Interviewer: What is the target?

Designer: RraB, a ribonuclease E inhibitor from Alteromonadaceae, possibly just one domain of it. The site spans a helix, neighbouring strands and loops. All structures and binding outcomes here are computed predictions, not measurements.

Interviewer: The target sequence is: MVAAKLERIANSGIDISGAHEVEFEFLVNTQKLAKDLVRHFYHPDNSMRTAIKKNRSHSGYIVKLRIDSYLTIKAISENLVWLNKKAKSNFAELESWRVVLRT

The starting antibody Fv is: VH: EVQLVESGGALVQPGRSLRLSCAASGFTFDYYEMHWVRQAPGKGLEWVSGIKYDGSDTGYADSVKGRFTISRDNAKNSLYLQVNSLRAEDTALYYCVKGGPYSDDDEIFLSLSPYWGQGTLVTVSS VL: DIVMTQFPLSLPVTPGEPASISCRSSQSVLHSNGFNLLDWYLQKPGQSPQLLIYLAEDRASGVPDRFSGSGSGTDFTLKISRVEAEDVGVYYCMQSLSWPTFGQGTRLEIK

Here is the predicted structure of the unmutated complex.
């Protein structure tokens, strides 16, 4: 659940105030579908950051999407609803999300 | 929104040094690698140097290796290019360019289009 | 380093007619993610370069659909289906598989 995961993040000592970089991972069966999903998100004029990685354990692909988001139940839940709809319509499965930490 | 403002260009004699600066705003500076690209009068674009988001890796064109040093100060949202031992062929307009976002090995993250500043002019003349 | 070679270097065009610019890289710019990391820029007189095409074939925002990009690996083409006066400038291809490198530029002029 979003609330439980956010609570664990807050308890890990991370300052969750303000905007953070959040990464969503999608499973996609083919390179063409992965490229199509990336083109759907990636646009030079927006802040969305995307990547494709070959899934080493399987024959498929992983698409990563990074956006800036507040770490609130409302903000994360709204993104998950929207991204699940996009994943479904693009033959992808939204697998997970995380806060991107940089040292 | 995104702004890159270069400064430090000047008219100098060969063999002298300059420090070019670029002030960045309108984006999270330490998410992105940064570059310097130059253009000699009437000539094409030449990539000069690049630096990863945290300064951990740098690159240089062969024409400037050993003479130029790129650096960044993420606390000040600033990019720098120390240009030493300047030659006539270094005469150019120097652009600050926002590059791609942080990426792990084997990944390329795509982002907003590269953004170019207005440039700062370096003239090397005896 | 990846060397980018453009052809032609000068391209006079009659308004309303098509134009085609070629770009060749010394090494493949096709990434393992399936994308060609090849961009096209237009530098209009007196301006900074502006992105025209990214990932070899995708138009940047606000770029008219008369511009199209194609190619893969080492050979790429930018096409303008009908040249207009506002298209005058220098066109550059650029690879970003490694630290960036640019082609020499193609100057498009109205004859």
């Amino acid at each position: 659940m979003v609330a439980a995961k956010l609570e664990r993040i807050a308890n890990s000592g991370i300052d969750i105030s303000g905007a953070h970089e959040v990464e969503f991972e999608f499973l996609v069966n083919t390179q063409k579908l992965a490229k199509d999903l990336v083109r759907h998100f990636y646009h030079p004029d927006n802040s969305m950051r995307t990547a494709i990685k070959k899934n080493r354990s399987h024959s498929g692909y992983i698409v990563k999407l990074r956006i800036d988001s507040y770490l609130t139940i409302k903000a994360i839940s709204e993104n998950l609803v929207w991204l699940n709809k996009k994943a479904k319509s693009n033959f992808a499965e939204l697998e997970s999300w995380r806060v991107v930490l940089r040292t | 929104e995104v702004q890159l403002v270069e400064s430090g260009g000047a008219l100098v004699q060969p063999g002298r040094s300059l420090r070019l600066s670029c002030a960045a705003s309108g984006f999270t500076f330490d998410y992105y690698e940064m570059h310097w690209v130059r253009q000699a009068p009437g000539k094409g674009l030449e990539w000069v140097s690049g630096i990863k988001y945290d300064g951990s890796d740098t690159g240089y064109a062969d024409s400037v290796k050993g003479r130029f040093t790129i650096s960044r100060d993420n606390a000040k949202n600033s990019l720098y290019l120390q240009v030493n031992s300047l030659r006539a062929e270094d005469t150019a307009l120097y652009y600050c360019v926002k590059g791609g976002p942080y990426s792990d090995d084997d990944e390329i993250f795509l982002s907003l289009s590269p953004y170019w500043g207005q440039g700062t002019l370096v003239t090397v003349s005896s | 380093d990846i060397v980018m070679t453009q052809f032609p270097l000068s391209l006079p065009v009659t308004p309303g007619e098509p134009a085609s610019i070629s770009c060749r890289s010394s090494q493949s710019v096709l990434h393992s993610n399936g994308f060609n990391l090849l961009d096209w820029y237009l530098q209009k007189p007196g301006q900074s370069p502006q992105l025209l095409i990214y990932l070899a074939e995708d138009r940047a925002s606000g770029v008219p659909d008369r511009f199209s990009g194609s190619g893969s690996g080492t050979d790429f083409t930018l096409k303008i289906s009908r040249v207009e006066a506002e298209d005058v400038g220098v066109y550059y291809c650029m690879q970003s598989l490694s630290w960036p490198t640019f082609g020499q530029g193609t100057r498009l002029e109205i004859k």

Numbering runs sequentially along each chain. Binder residues carry HC (heavy chain) or LC (light chain); unlabelled residues are the target's.

LC Phe35 rests against Lys35, Val38, Arg39 and Ile52. Is LC p.Phe35Gln predicted to improve on the starting design?

Designer: No, it is a large step backward, with no reliable pose. Polar glutamine probably cannot replace a ring covering Val38, Ile52 and the greasy stems of two basic side chains.

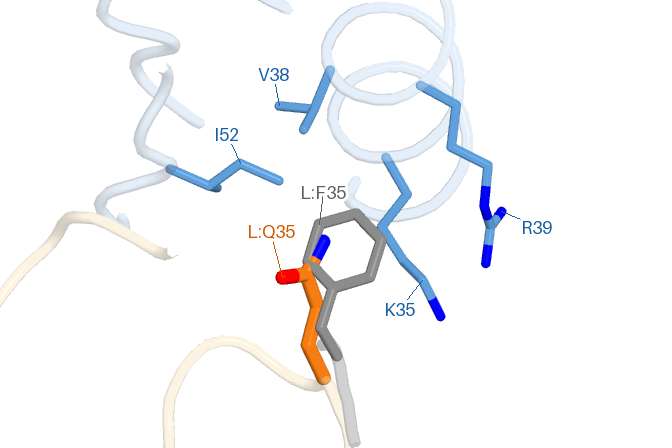
LC p.Phe35Gln beside Lys35, Val38, Arg39 and Ile52, with the old side chain gray, the new orange and target residues blue. These views use one predicted model apiece and draw its polar contacts as dashes; the description keeps to bonds found in a majority of the models.

Interviewer: HC Tyr32 grazes Arg49, HC Tyr53 leans on Arg102, and HC Leu110 meets Tyr42 and pairs backbones with Thr50. Can HC p.Tyr32Ser + p.Tyr53Leu + p.Leu110Tyr out-bind the start?

Designer: No, the prediction is a tie. The serine hydrogen-bonds to Asn46, the leucine only brushes Arg102, and the new tyrosine finds no lasting partner. Gains and losses may cancel.

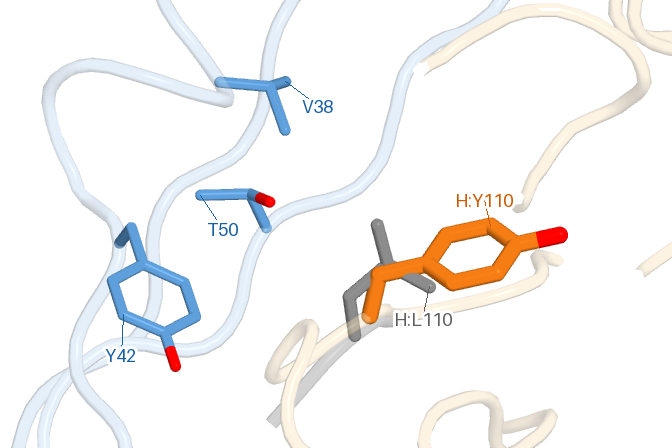
HC p.Leu110Tyr with Val38, Tyr42 and Thr50.

Interviewer: LC Asn33 touches Ile52, while LC Glu57 and Asp58 form salt bridges with Arg39. What's the verdict on LC p.Asn33Arg + p.Glu57Tyr + p.Asp58Trp?

Designer: Unfavorable: much weaker predicted binding, and no dependable placement. Removing both acids while adding arginine near a basic surface plausibly hurts, though the changes cannot be separated.

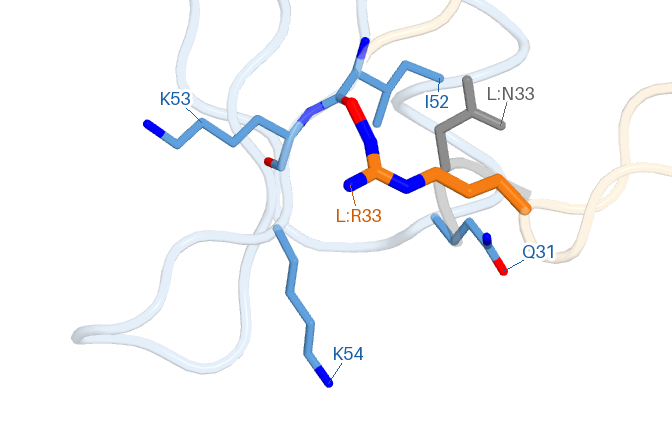
LC p.Asn33Arg with Gln31, Ile52, Lys53 and Lys54.

Interviewer: HC Ser111 skims Tyr42, Met48 and Arg49, LC Leu55 sits against Tyr42, and LC Asp58 pairs with Arg39. How does HC p.Ser111Asp + LC p.Leu55Ile + LC p.Asp58Asn look?

Designer: Poor; modelled binding deteriorates. Neither the aspartate nor the isoleucine holds a contact, and the asparagine keeps only a hydrogen bond to Arg39. Lost charge pairing and packing could both contribute.

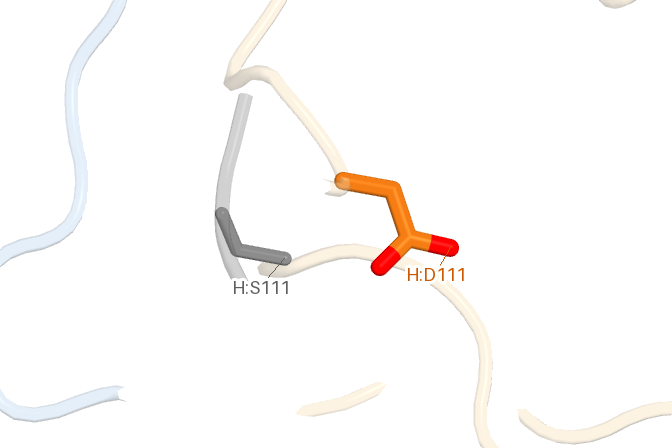
Close-up of HC p.Ser111Asp.

Interviewer: HC Glu107 lies against Lys53 and salt-bridges Lys64. With the Arg102 contact of HC Tyr53 and the helix contacts of LC Phe35 also in play, is HC p.Tyr53Arg + HC p.Glu107Arg + LC p.Phe35Trp a predicted improvement?

Designer: No, a major setback, without a credible pose. The arginines may be repelled by basic neighbours, and tryptophan may be too bulky.

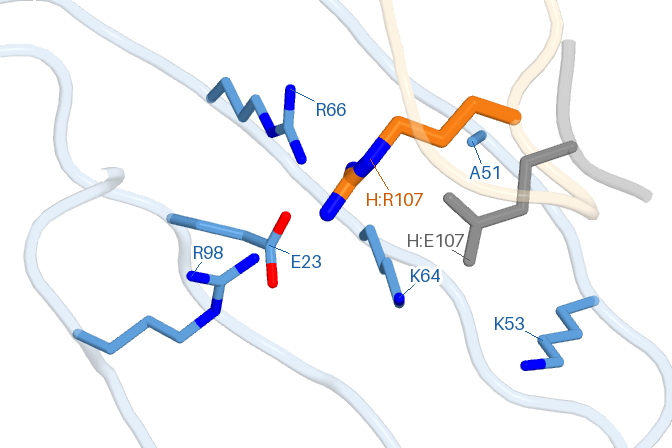
HC p.Glu107Arg with Ala51, Lys53, Lys64 and Arg66.

Interviewer: HC Asp30 makes a backbone hydrogen bond to Arg102, HC Glu107 pairs with Lys64, and HC Leu110 meets Tyr42 and Thr50. Can HC p.Asp30Ala + p.Glu107Phe + p.Leu110Lys out-bind the start?

Designer: Yes, in the model it can, and it becomes the working design. The alanine disengages, the phenylalanine settles on Ala51, and the lysine lies against Tyr42. HC Phe109 leaves the strands, while HC Tyr102 gains contact with Arg66 and a hydrogen bond to Arg102. The CDR-H3 loop seems to reseat, so no single change earns the credit.

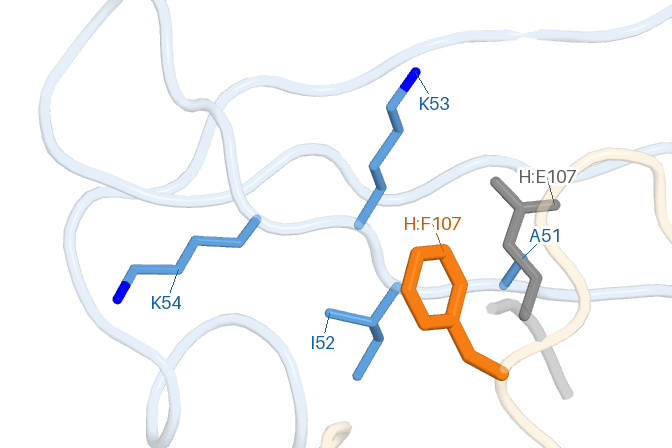
HC p.Glu107Phe with Ala51, Ile52, Lys53 and Lys54.

Interviewer: HC Tyr102 now hydrogen-bonds to Glu21, Arg66 and Arg102. LC Gly34 bonds through its backbone to Lys35, next to LC Phe35 on the helix. What's the verdict on HC p.Tyr102Ser + LC p.Gly34Glu + LC p.Phe35Gly?

Designer: Unfavorable: predicted binding falls sharply, and no trustworthy pose emerges. Removing both rings probably strips packing from separate parts of the site.

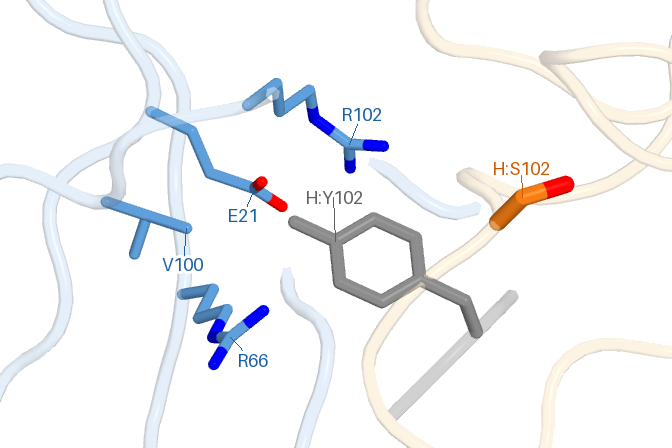
HC p.Tyr102Ser with Glu21, Arg66, Val100 and Arg102.

Interviewer: HC Ser111 has no stable partner here. How does HC p.Ser111Gly look?

Designer: Unremarkable, with predicted binding about unchanged. Glycine also stays clear of the target, so this side chain seems dispensable. A few contacts appear elsewhere, but the working design stays.

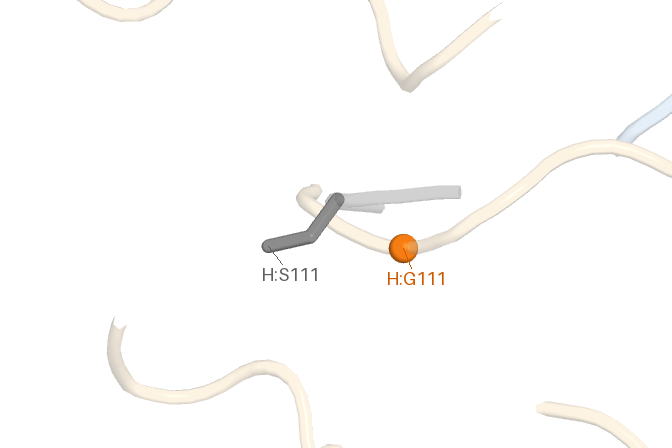
Close-up of HC p.Ser111Gly.

Interviewer: HC Asp104 salt-bridges Arg66, HC Ile108 touches Val38, and LC Gly34 bonds to Lys35. Is HC p.Asp104Glu + HC p.Ile108Val + LC p.Gly34Ala expected to be an improvement?

Designer: No, a step backward. The salt bridge survives, valine pairs backbones with Thr50, and alanine adds packing on Gln31 and Lys35. However, HC Tyr102 loses Arg102 and its packing on Arg66, which may outweigh those gains.

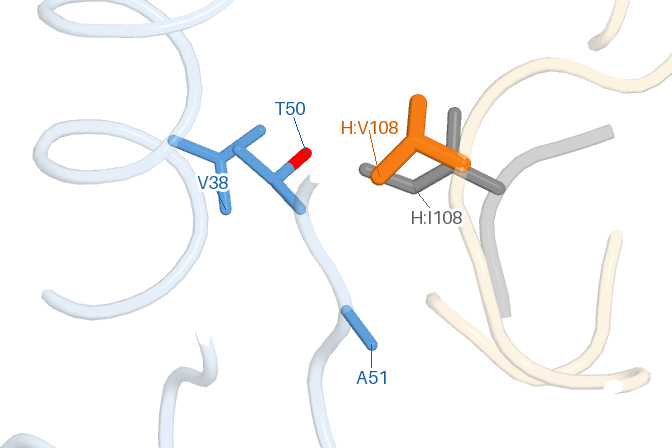
HC p.Ile108Val with Val38, Thr50 and Ala51.

Interviewer: HC Tyr53 now just grazes Arg102, HC Phe107 covers Ala51, and HC Lys110 meets Tyr42. Can HC p.Tyr53Leu + p.Phe107Leu + p.Lys110Asp out-bind the working design?

Designer: No, it is predicted to fall short. HC Leu53 remains marginal, HC Leu107 reaches Thr50 and Ala51, and the aspartate hydrogen-bonds to Tyr42. HC Tyr102 loses the same contacts again, suggesting that changes along this loop affect its seating.

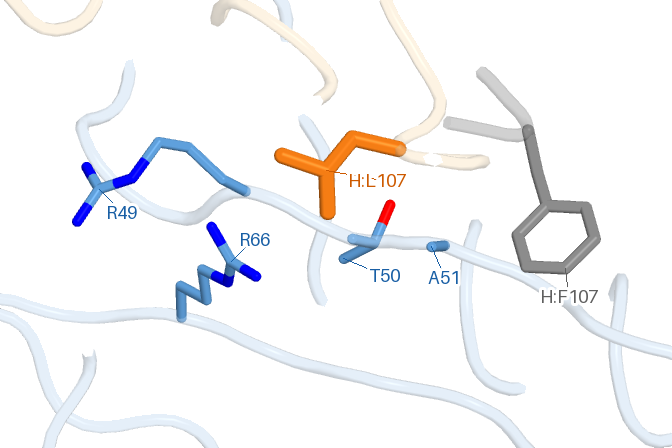
HC p.Phe107Leu with Arg49, Thr50, Ala51 and Arg66.

Interviewer: LC Phe35 still sits on Lys35, Val38, Arg39 and Ile52. What's the verdict on LC p.Phe35Tyr?

Designer: Unfavorable: far weaker computed binding, with no settled pose. Only a hydroxyl is added, so the patch apparently lacks room or a polar partner for it. Together with the glutamine result, this points to a snug, nonpolar fit.

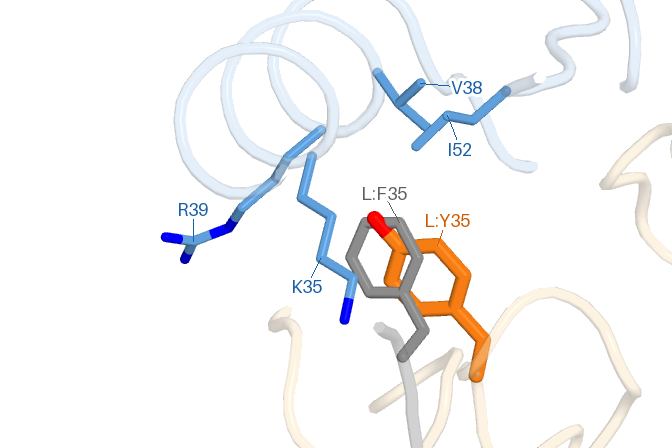
LC p.Phe35Tyr with Lys35, Val38, Arg39 and Ile52.

Interviewer: LC Ser32 makes a backbone hydrogen bond to Gln31. How does LC p.Ser32Leu look?

Designer: Unremarkable; predicted binding holds level, and the change is left out. Leucine keeps the bond, presumably because it needs no particular side chain.

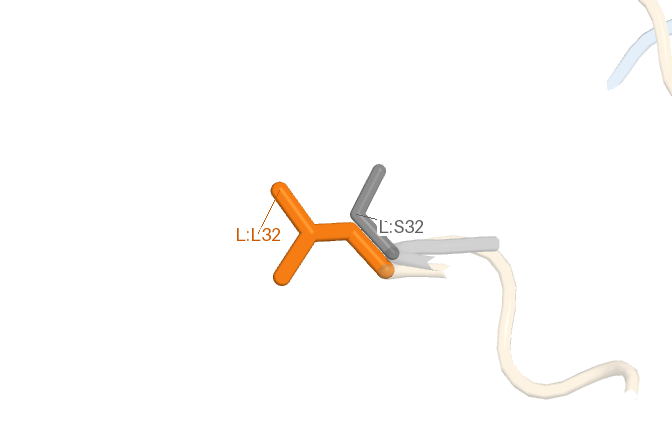
Close-up of LC p.Ser32Leu.

Interviewer: HC Phe109 now lacks a regular contact, LC Asn33 bonds through its backbone to Gln31, and LC Ala60 grazes His43. Is HC p.Phe109Lys + LC p.Asn33Ser + LC p.Ala60Phe predicted to be an improvement?

Designer: Yes, and all three enter the working design. The lysine brushes Tyr42, the serine skims Gln31, Lys35 and Ile52, and the new ring rests on Pro44. HC Gly99 and Pro101 reach Asn46, and HC Ile108 reaches Tyr42. Fuller coverage of this target loop may explain the gain, even though HC Tyr102 loses some contacts.

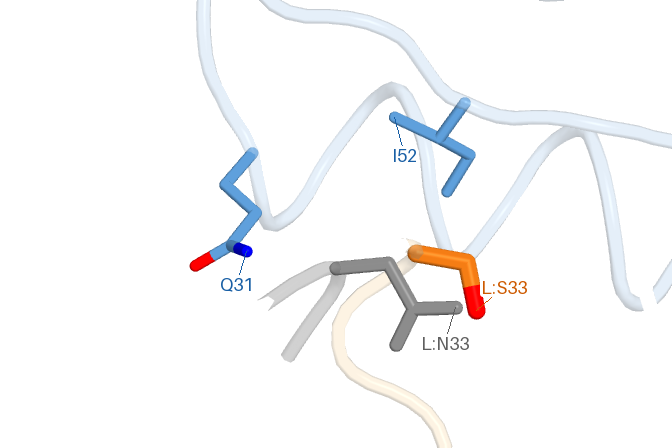
LC p.Asn33Ser with Gln31 and Ile52.

Interviewer: HC Gly99 has that backbone bond to Asn46, HC Ser113 skirts Pro44 and Asn46, and framework LC Tyr54 lies on Tyr42 and Pro44. Can HC p.Gly99Pro + HC p.Ser113Ala + LC p.Tyr54Arg out-bind the working design?

Designer: No, it falls far short in the prediction, yielding no convincing pose. Proline restricts the backbone and arginine gives up ring-against-ring packing; either could be responsible.

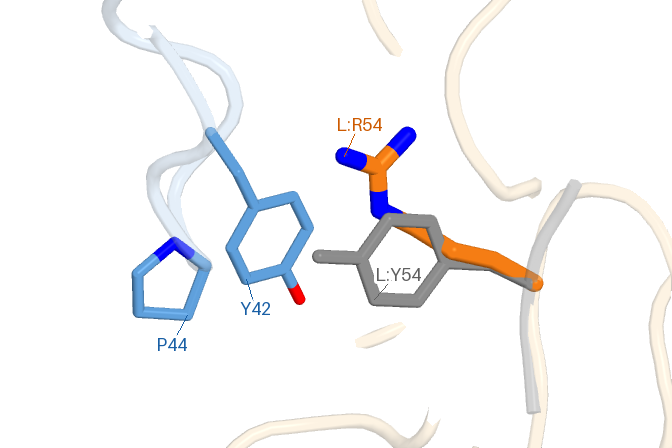
LC p.Tyr54Arg with Tyr42 and Pro44.

Interviewer: HC Tyr115 leans on Asp45. What's the verdict on HC p.Tyr115Thr?

Designer: Favorable: stronger predicted binding, so it joins the working design. Threonine makes no lasting contact, leaving the gain without a direct explanation. A smaller side chain may let CDR-H3 shift: HC Pro101 trades Asn46 for Ser47, HC Ser103 meets Arg49, and HC Asp104 gains a salt bridge to Arg102.

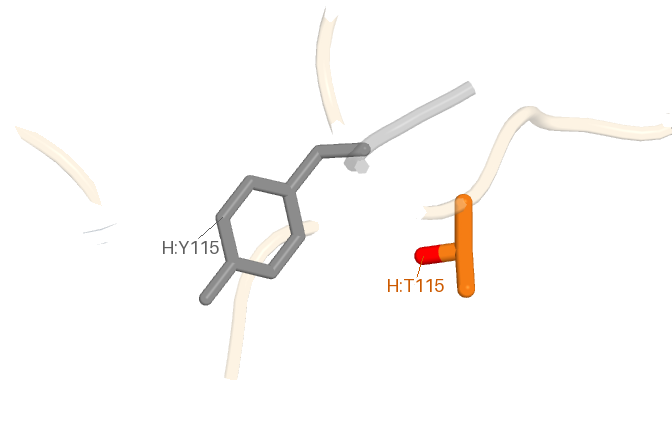
Close-up of HC p.Tyr115Thr.

Interviewer: HC Ser111 now lightly touches Tyr42. How does HC p.Ser111Gly look in this setting?

Designer: Unremarkable, with no real change in modelled binding. Glycine keeps the same glancing contact, again suggesting the side chain matters little. Serine stays.

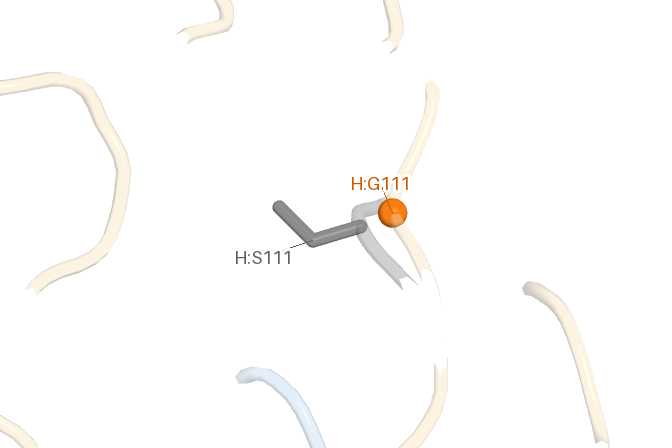
Close-up of HC p.Ser111Gly.

Interviewer: Which design comes out best overall?

Designer: The one carrying HC p.Asp30Ala + p.Glu107Phe + p.Phe109Lys + p.Leu110Lys + p.Tyr115Thr and LC p.Asn33Ser + p.Ala60Phe. It is predicted to bind far better than the start, with a confidently modelled interface.

Its sequence is: VH: EVQLVESGGALVQPGRSLRLSCAASGFTFAYYEMHWVRQAPGKGLEWVSGIKYDGSDTGYADSVKGRFTISRDNAKNSLYLQVNSLRAEDTALYYCVKGGPYSDDDFIKKSLSPTWGQGTLVTVSS VL: DIVMTQFPLSLPVTPGEPASISCRSSQSVLHSSGFNLLDWYLQKPGQSPQLLIYLAEDRFSGVPDRFSGSGSGTDFTLKISRVEAEDVGVYYCMQSLSWPTFGQGTRLEIK

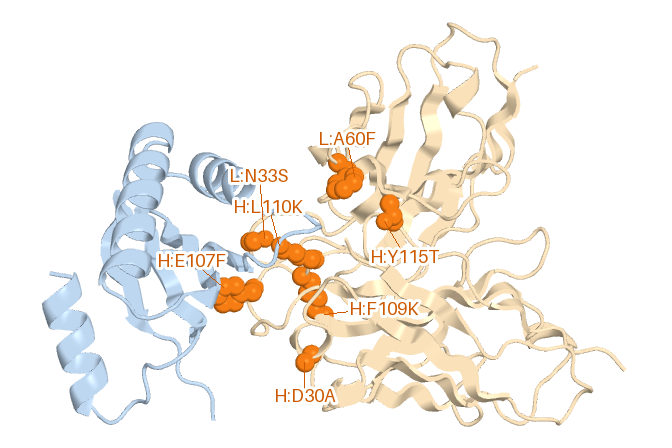
The whole complex, with the target pale blue, the binder pale orange and side chains that differ from the start as orange spheres.

Interviewer: What does this target want from a binder?

Designer: On the helix, the predictions favor phenylalanine at LC 35, the clearest requirement, with acids at LC 57 and 58 facing Arg39.

Along the loop from Tyr42 to Asn46, they favor rings and nonpolar packing from LC Tyr54, Leu55 and Phe60. HC Lys110 suits this stretch too, laying its stem on Tyr42 and hydrogen-bonding to Asn46 and the loop's backbone.

Over the strands, the favored design places HC Phe107 across Ala51 and the surrounding basic side chains, pairs the HC Ile108 backbone with Thr50, and hydrogen-bonds HC Tyr102 to Arg49 and Asp68. HC Asp104 pairs with Arg66 and Arg102, and HC Asp106 with Lys53. Many of these preferences are inferred from contacts or combined changes.

Threonine is favored over tyrosine at HC 115, while HC 111 and LC 32 tolerate the changes tried. The predictions argue against replacing LC Phe35, even with tyrosine, and more tentatively against removing the acids at Arg39, losing the rings at HC 102 and LC 54, or aiming arginines at the target's basic patches.